Designing a minibinder against a GCN5-related N-acetyltransferase

The target is a GCN5-related N-acetyltransferase from Comamonadaceae.

Target sequence: MQRNTEMQVVKATVGYAAEIVSVLTDATKYKLQRGDFAWGSRGPSEQEVLEQINRDEMYVVLSDCDVVGTFRLQWDDEHYWGKQPPVAAYMHGLAVKESAHGKAVGANVLTWTVQEAARQGRQYLRLDCDEKNFALCRYYERRGFIQVGERALQSGYVAALYQCETGLKNESAAA

Starting binder: MTDKEKAVKIFDEFEGDLETLMQKGATKEESLERLEKFLKKYKNVNQDLKELLIEMVDEEYENF

Predicted complex (target, then binder):
């Protein structure tokens, strides 16, 4: 049925906290099994997730009422991007439940966040990923993201900094 | 041409098949079998290049 194949992106409420912890913990383990340490060795605590929900930055993706993915959306990111004018939305922590891999969850998230960034008046959607993760960097490049920089942390981690245009029209005539 | 550069070019050619497979509900394992078949048209695909392409398919499934 057509509606059973559609996904909904919703802002997380506290009732989703346990499922969000489960999705992120499993995604962290999945990454570790493949030699990807970008998320460390543990998923987040429930308290960390509750704080993110309370700041209105946590989202879930629903498919037929089931949580199949989660991500965060923020409106600045000084840690990776430094101080920036308010031209972008910043996505972090996209995790797709393993049973939902290959089912367009990530594509729906990217489409939704581009549209949400535009609705909030932002010209760009920004994200970062491990510059050494060849496949993930190419994944974003194929979806219209362009690398615009790097951020090296003292730990030795280097983030590739990516952005894409949201399609926001400039309203210079209305200013 | 480096293995990474070759992987990008080969994956660009395979991407259409992969999108079709994923839309039809193919598992990652089925798509990797299709990739192996697809690679037969290329000479001297070394193991490192195969691994890069496998990682690219894995990432598509993890995030698609």
């Amino acid at each position: 049925m057509q509606r059973n194949t559609e996904m909904q992106v919703v802002k997380a409420t506290v009732g989703y906290a346990a499922e969000i912890v489960s999705v992120l913990t499993d995604a962290t383990k999945y990454k570790l099994q493949r030699g990807d340490f970008a998320w460390g060795s543990r998923g987040p605590s429930e308290q960390e997730v509750l704080e993110q929900i309370n700041r209105d930055e946590m989202y879930v993706v629903l498919s037929d009422c089931d949580v199949v993915g989660t991500f965060r959306l923020q409106w600045d990111d000084e840690h990776y991007w430094g101080k920036q004018p308010p031209v972008a939305a910043y996505m972090h922590g996209l995790a797709v439940k393993e049973s939902a891999h290959g089912k367009a969850v990530g594509a729906n998230v990217l489409t939704w966040t581009v549209q949400e960034a535009a609705r909030q008046g932002r010209q760009y959607l920004r994200l970062d990923c491990d510059e050494k993760n060849f496949a993930l960097c190419r994944y974003y490049e194929r979806r219209g993201f362009i690398q615009v920089g790097e951020r090296a942390l003292q730990s030795g981690y280097v983030a590739a900094l990516y952005q894409c245009e949201t399609g926001l029209k400039n309203e210079s005539a209305a200013a | 041409m480096t293995d990474k550069e070759k992987a990008v070019k080969i994956f660009d050619e395979f991407e259409g098949d992969l999108e079709t497979l994923m839309q039809k509900g193919a598992t990652k394992e089925e798509s990797l079998e299709r990739l192996e078949k697809f690679l037969k048209k290329y000479k001297n695909v070394n193991q490192d290049l195969k691994e890069l392409l496998i990682e690219m398919v894995d990432e598509e499934y993890e995030n698609f």

All the structures and binding outcomes here are computed predictions, and none has been measured.

Trial 1. The swap is E60D, in binder helix 3, and predicted affinity is about the same. E60 lies against target Y139 and forms salt bridges with target R142 and R143. Aspartate, one carbon shorter, keeps only the R142 bridge, which suggests the extra reach adds little here. The starting design remains the baseline.

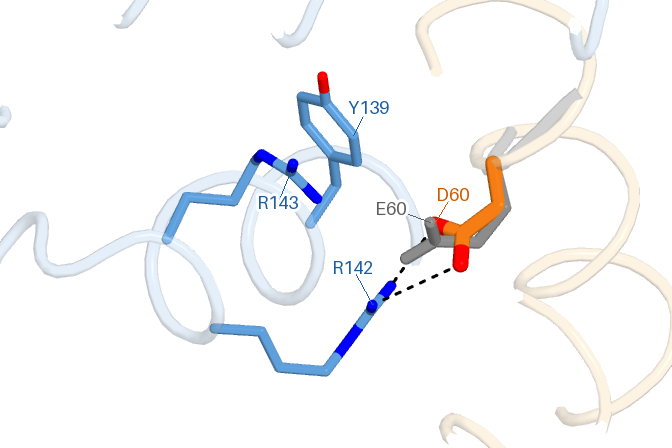
E60D near target Y139, R142 and R143, with the old side chain gray, the new one orange and target residues blue. Each close-up shows one of several predicted models, with close polar atoms joined by dashes; the text goes by what most predictions agree on, which may be fewer bonds.

Trial 2. With F64Y, at the binder's C-terminus, predicted affinity rises. Both rings rest against G102 and A104 in a target loop, and both residues make backbone hydrogen bonds with target K103, A104 and V105. Tyrosine adds a hydroxyl, but the unchanged contacts don't show why that helps. F64Y joins the baseline.

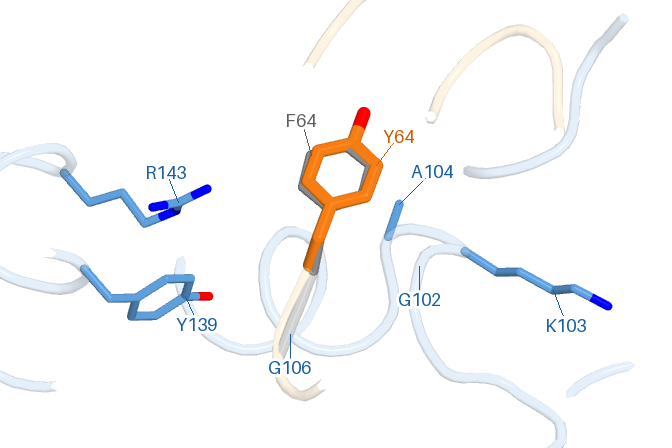
F64Y beside target G102, K103 and A104.

Trial 3. A7E in helix 1 and E59I in helix 3 together rank worse. Binder A7 touches target F134, whereas E7 finds no stable partner, and binder K4 and V8 lose that ring too. I59 keeps the glutamate's contacts with target A135 and L136 and adds Y139. Disturbed packing around F134 may be the cost, though the swaps aren't separated. Neither is kept.

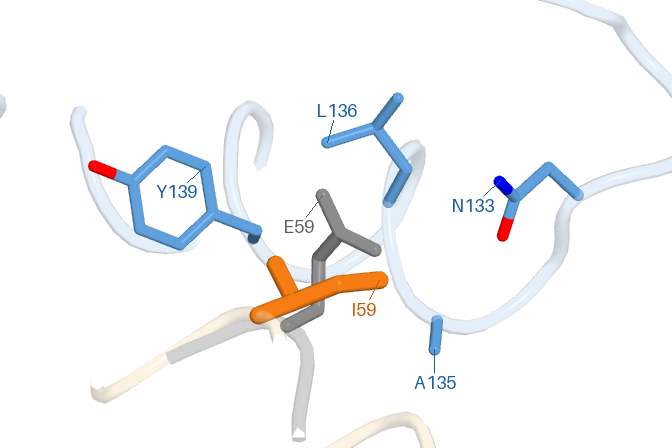
E59I with target A135, L136 and Y139.

Trial 4. Combining E15H in helix 1 with N63D at the end of helix 3 leaves predicted affinity roughly level. Binder position 15 only grazes target R142 either way. N63 hydrogen-bonds through its backbone to target G106 and Y139. D63 keeps the Y139 contact and bonds to the backbone of target V105, G106 and A107, a helix start that suits a negative charge. Binder Y64 meanwhile loses its G102 contact and A104 hydrogen bond, perhaps cancelling the gain. The baseline stands.

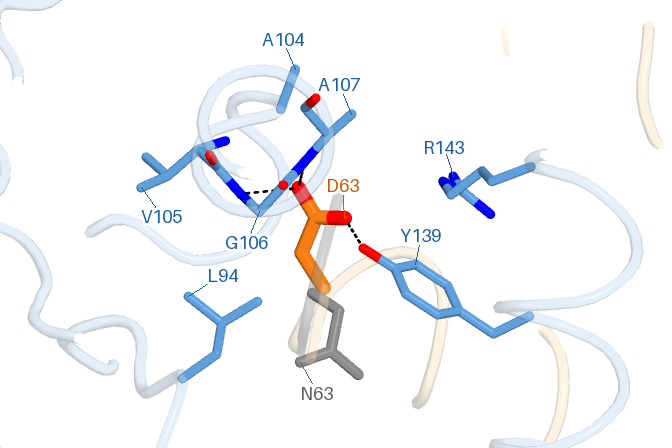
N63D near target V105, G106, A107 and Y139.

Trial 5. F11L, in helix 1, is predicted to weaken binding greatly. Binder F11 lies against target R142, which leucine hardly reaches. An aromatic face is a good partner for arginine's flat, charged end, and that is probably what leucine lacks. A new salt bridge from binder D12 to target R138 doesn't make up for it, so F11 stays.

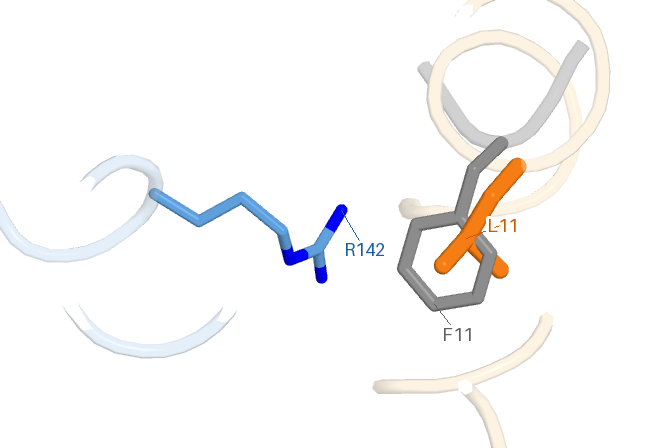
F11L beside target R142.

Trial 6. V8A in helix 1 comes with M56H in helix 3, and predicted affinity is higher. A8 still touches target F134. H56 keeps methionine's contacts with target A135 and R138 but gives up F134, as do binder A7 and L52. Binder D12 gains a salt bridge with R138, and binder E59 a hydrogen bond with target N133. The helices may sit better with less bulk around F134, but neither swap can be credited alone. Both enter the baseline.

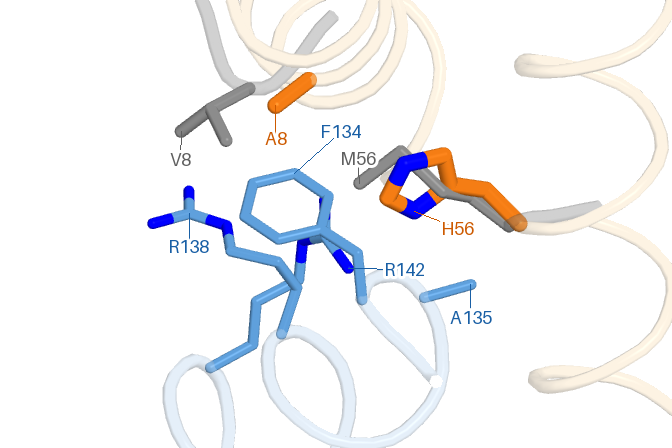
V8A and M56H around target F134, A135 and R138.

Trial 7. Predicted affinity falls with E55A and D58A, both in helix 3. Binder position 55 has only glancing contact with the target before and after. D58, however, forms a salt bridge with target R34 that alanine cannot make. That loss is a plausible cause, although removing two acids also makes the binder less complementary to a basic surface. Both acids stay.

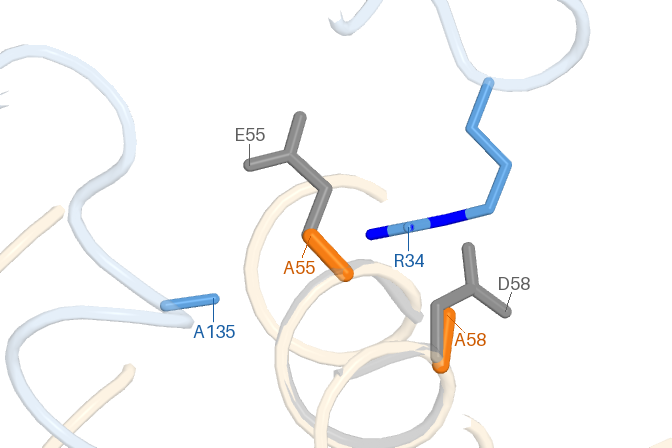
E55A and D58A near target R34 and A135.

Trial 8. The helix 3 pair E55Q and E59W ranks far worse. Q55 just brushes target A135, as E55 does. W59 still reaches target N133, A135 and L136, but loses glutamate's salt bridge with R34. The binder also shifts, breaking contacts from its A8, K28 and E60 to target F134, Y30 and Y139 respectively. Tryptophan may be too bulky for this spot. The pair is dropped.

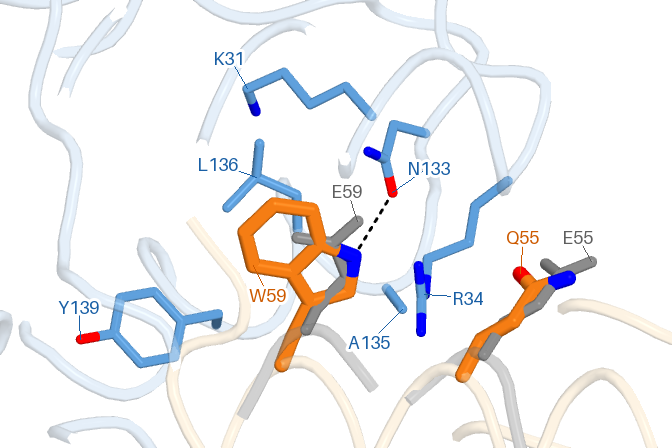
E55Q and E59W with target R34, N133, A135 and L136.

Trial 9. With E29K in helix 2 and N63D, predicted affinity is much lower. Binder position 29 has no lasting target contact in either form. This time D63 merely reproduces asparagine's contacts with target G106 and Y139, and binder E59 loses its bond to target N133. The contacts don't explain so large a drop. Added positive charge could contribute, as could N63D on this baseline, and neither swap is kept.

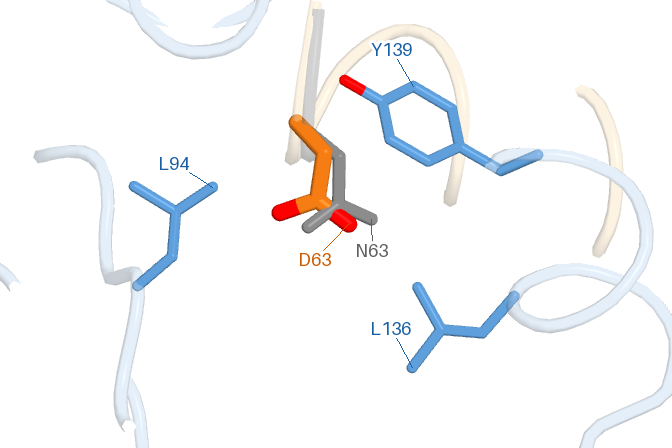
N63D near target L94, L136 and Y139.

Trial 10. N63V on its own lowers predicted affinity sharply. Valine still touches target Y139 and keeps the backbone bond to G106, but the hydrogen bond to Y139 disappears, as does binder A8's contact with target F134. A branched, nonpolar side chain probably fits poorly where the binder's backbone has to meet polar partners. N63 stays.

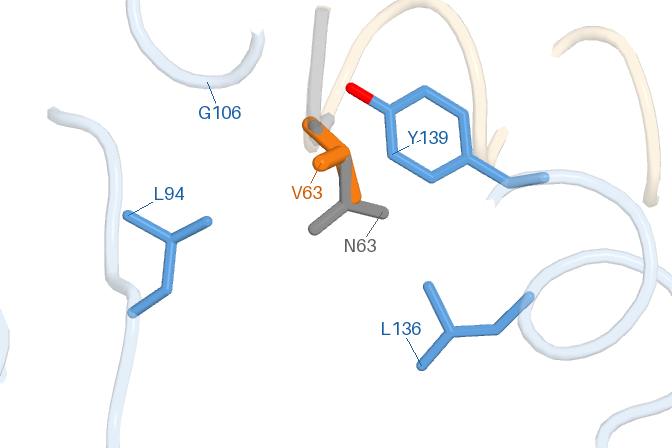
N63V with target G106, L136 and Y139.

Trial 11. A8L in helix 1 and Y64L at the C-terminus rank far worse. In the baseline, A8 touches target F134, and Y64 covers target G102, A104 and A107. The variant cannot be placed on the target with any confidence, so there are no new contacts to compare. Crowding at position 8 and loss of the terminal ring are both possible causes. The baseline is unchanged.

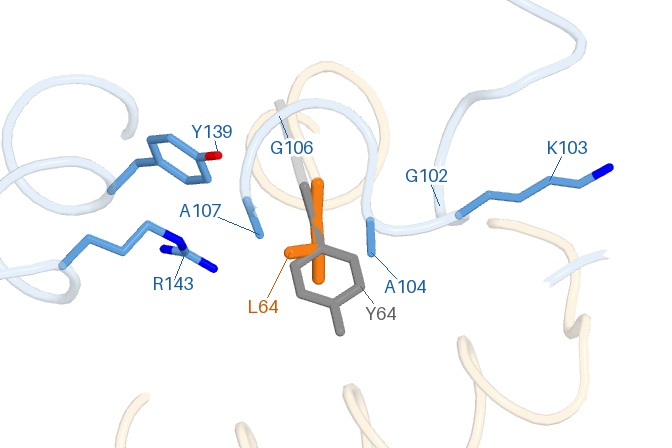
Y64L by target G102, A104 and A107.

Trial 12. E59I and E60D, neighbours in helix 3, are predicted to strengthen binding. I59 gives up polar contacts with target R34 and N133, escapes a likely repulsion from target D36, and nestles against A135, L136 and Y139, a good hydrophobic match. D60 still touches Y139 and bridges to target R142 instead of R143, which binder Y64 now contacts. Binder D58 loses its R34 bridge, so that bridge is not indispensable. E60D was neutral in trial 1, hinting that isoleucine drives the gain and A7E hurt trial 3, but the baselines differ. Both swaps are carried forward.

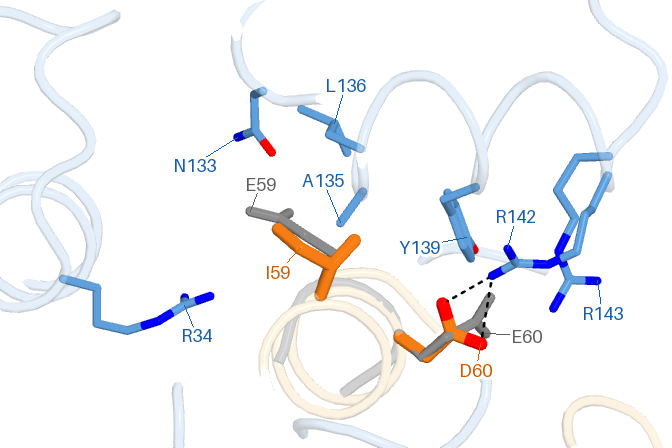
E59I and E60D with target A135, L136, Y139, R142 and R143.

Trial 13. Predicted affinity falls steeply with E15K in helix 1 and Y64R at the C-terminus. Binder E15 lies against target R142, so lysine brings like charges together. R64 does the same near target R143 and loses tyrosine's packing along the target loop, while binder D60 lets go of target Y139 and R142. Repulsion is a likely factor at either site. Neither swap is kept.

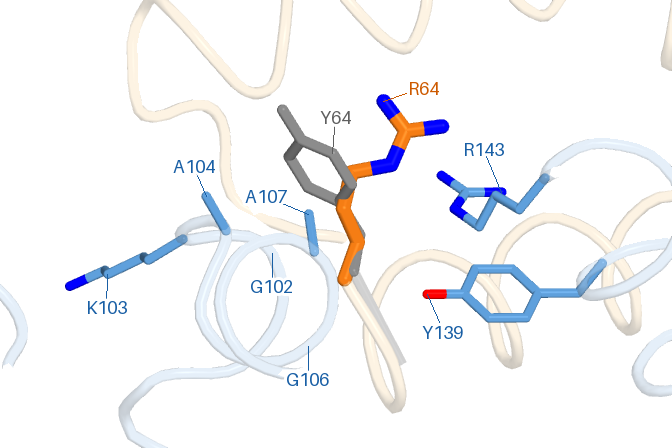
Y64R near target G102, K103 and R143.

Trial 14. M22F in helix 1 plus H56L in helix 3 ranks worse. F22 touches target G102 just as methionine does. L56 adds target F134 to histidine's A135 and R138 contacts, but binder A8, E15 and D60 lose their packing with target F134, R142 and Y139 respectively. The extra hydrophobic contact may come at the expense of the overall fit, though M22F could also be responsible. The baseline holds.

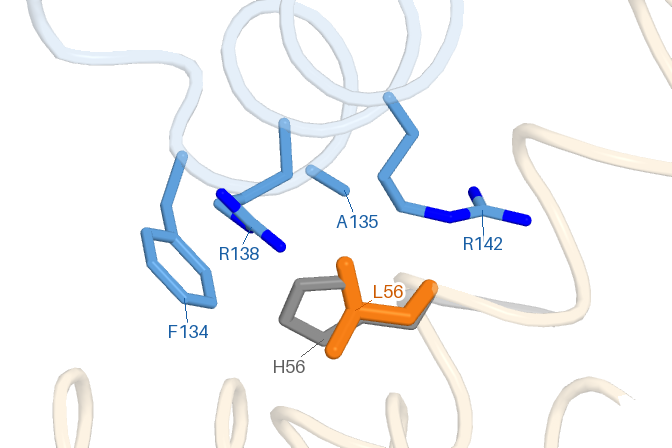
H56L with target F134, A135 and R138.

Trial 15. For N63S, at the end of helix 3, predicted affinity is far lower. Serine keeps asparagine's contacts with target Y139 and even adds a backbone bond to target G106, while binder D60 slips off Y139. That hardly accounts for the size of the fall. Taken with N63V, it suggests that asparagine's shape matters as well as its polarity. N63 remains.

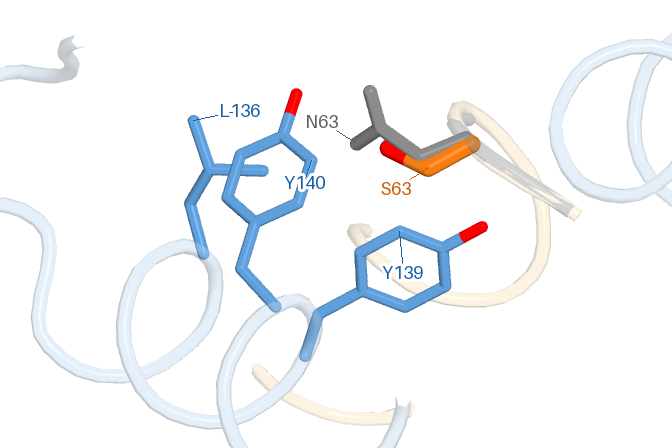
N63S beside target L136, Y139 and Y140.

Trial 16. A8E in helix 1 and H56M in helix 3 leave predicted affinity essentially unchanged. E8 keeps alanine's contacts with target F134 and R138 and adds a salt bridge to R138, but binder D12 loses its own, so one bridge replaces another. M56 regains F134, while binder E15 leaves target R142. These trades appear to even out, and the baseline is retained.

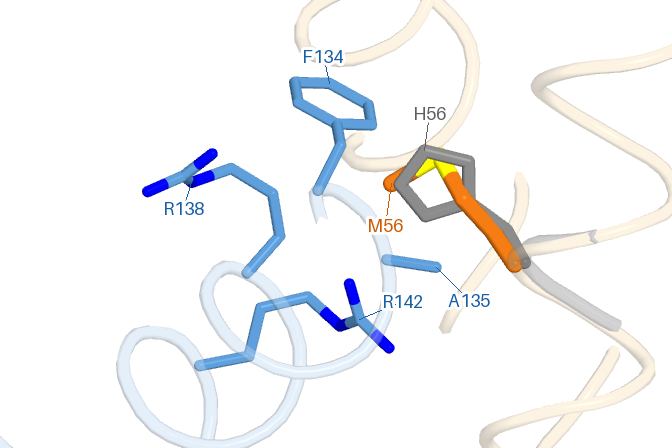
H56M with target F134, A135 and R138.

Trial 17. H56R, in helix 3, ranks far worse. Histidine sits against target A135 and R138, whereas arginine keeps only A135 and brings its charge close to target R142. Binder K4 and M22 also lose target F134 and G102 respectively. This arginine-rich patch probably repels a full positive charge, while accommodating a mostly neutral histidine or a methionine. H56 stays.

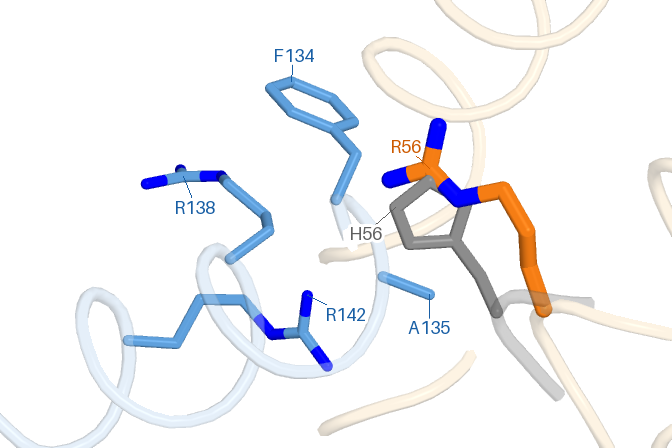
H56R near target A135, R138 and R142.

The best design is the one from trial 12, carrying V8A, M56H, E59I, E60D and F64Y. It ranks far better than the start, and its interface is predicted with confidence.

Final binder: MTDKEKAAKIFDEFEGDLETLMQKGATKEESLERLEKFLKKYKNVNQDLKELLIEHVDIDYENY

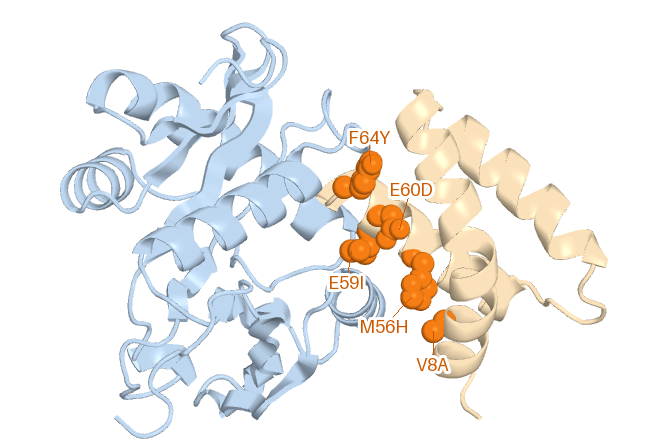
The final complex, with the target pale blue, the binder pale orange and side chains that differ from the start as orange spheres.

The predictions favor a binder that covers the target helix from F134 to R143 and tucks its C-terminus against the target's H101 to A107 stretch. The clearest preferences, from single swaps, are for an aromatic F11 against target R142, N63 against target Y139, and tyrosine over phenylalanine at binder position 64. Binder Y61 and E62 also grip this site, at target G102 and K31, but were never varied.

Paired swaps give softer support for isoleucine at binder position 59, against target A135, L136 and Y139, and for alanine at 8 with histidine at 56, although glutamate and methionine together do about as well there. Acids at binder positions 12 and 60 complement target R138 and R142.

The predictions argue against adding positive charge near the target's arginines, especially at binder position 56, and against leucine at 11 or valine or serine at 63. More tentatively, they disfavor tryptophan at 59, losing the ring at 64, and removing the acids at 55 and 58 together.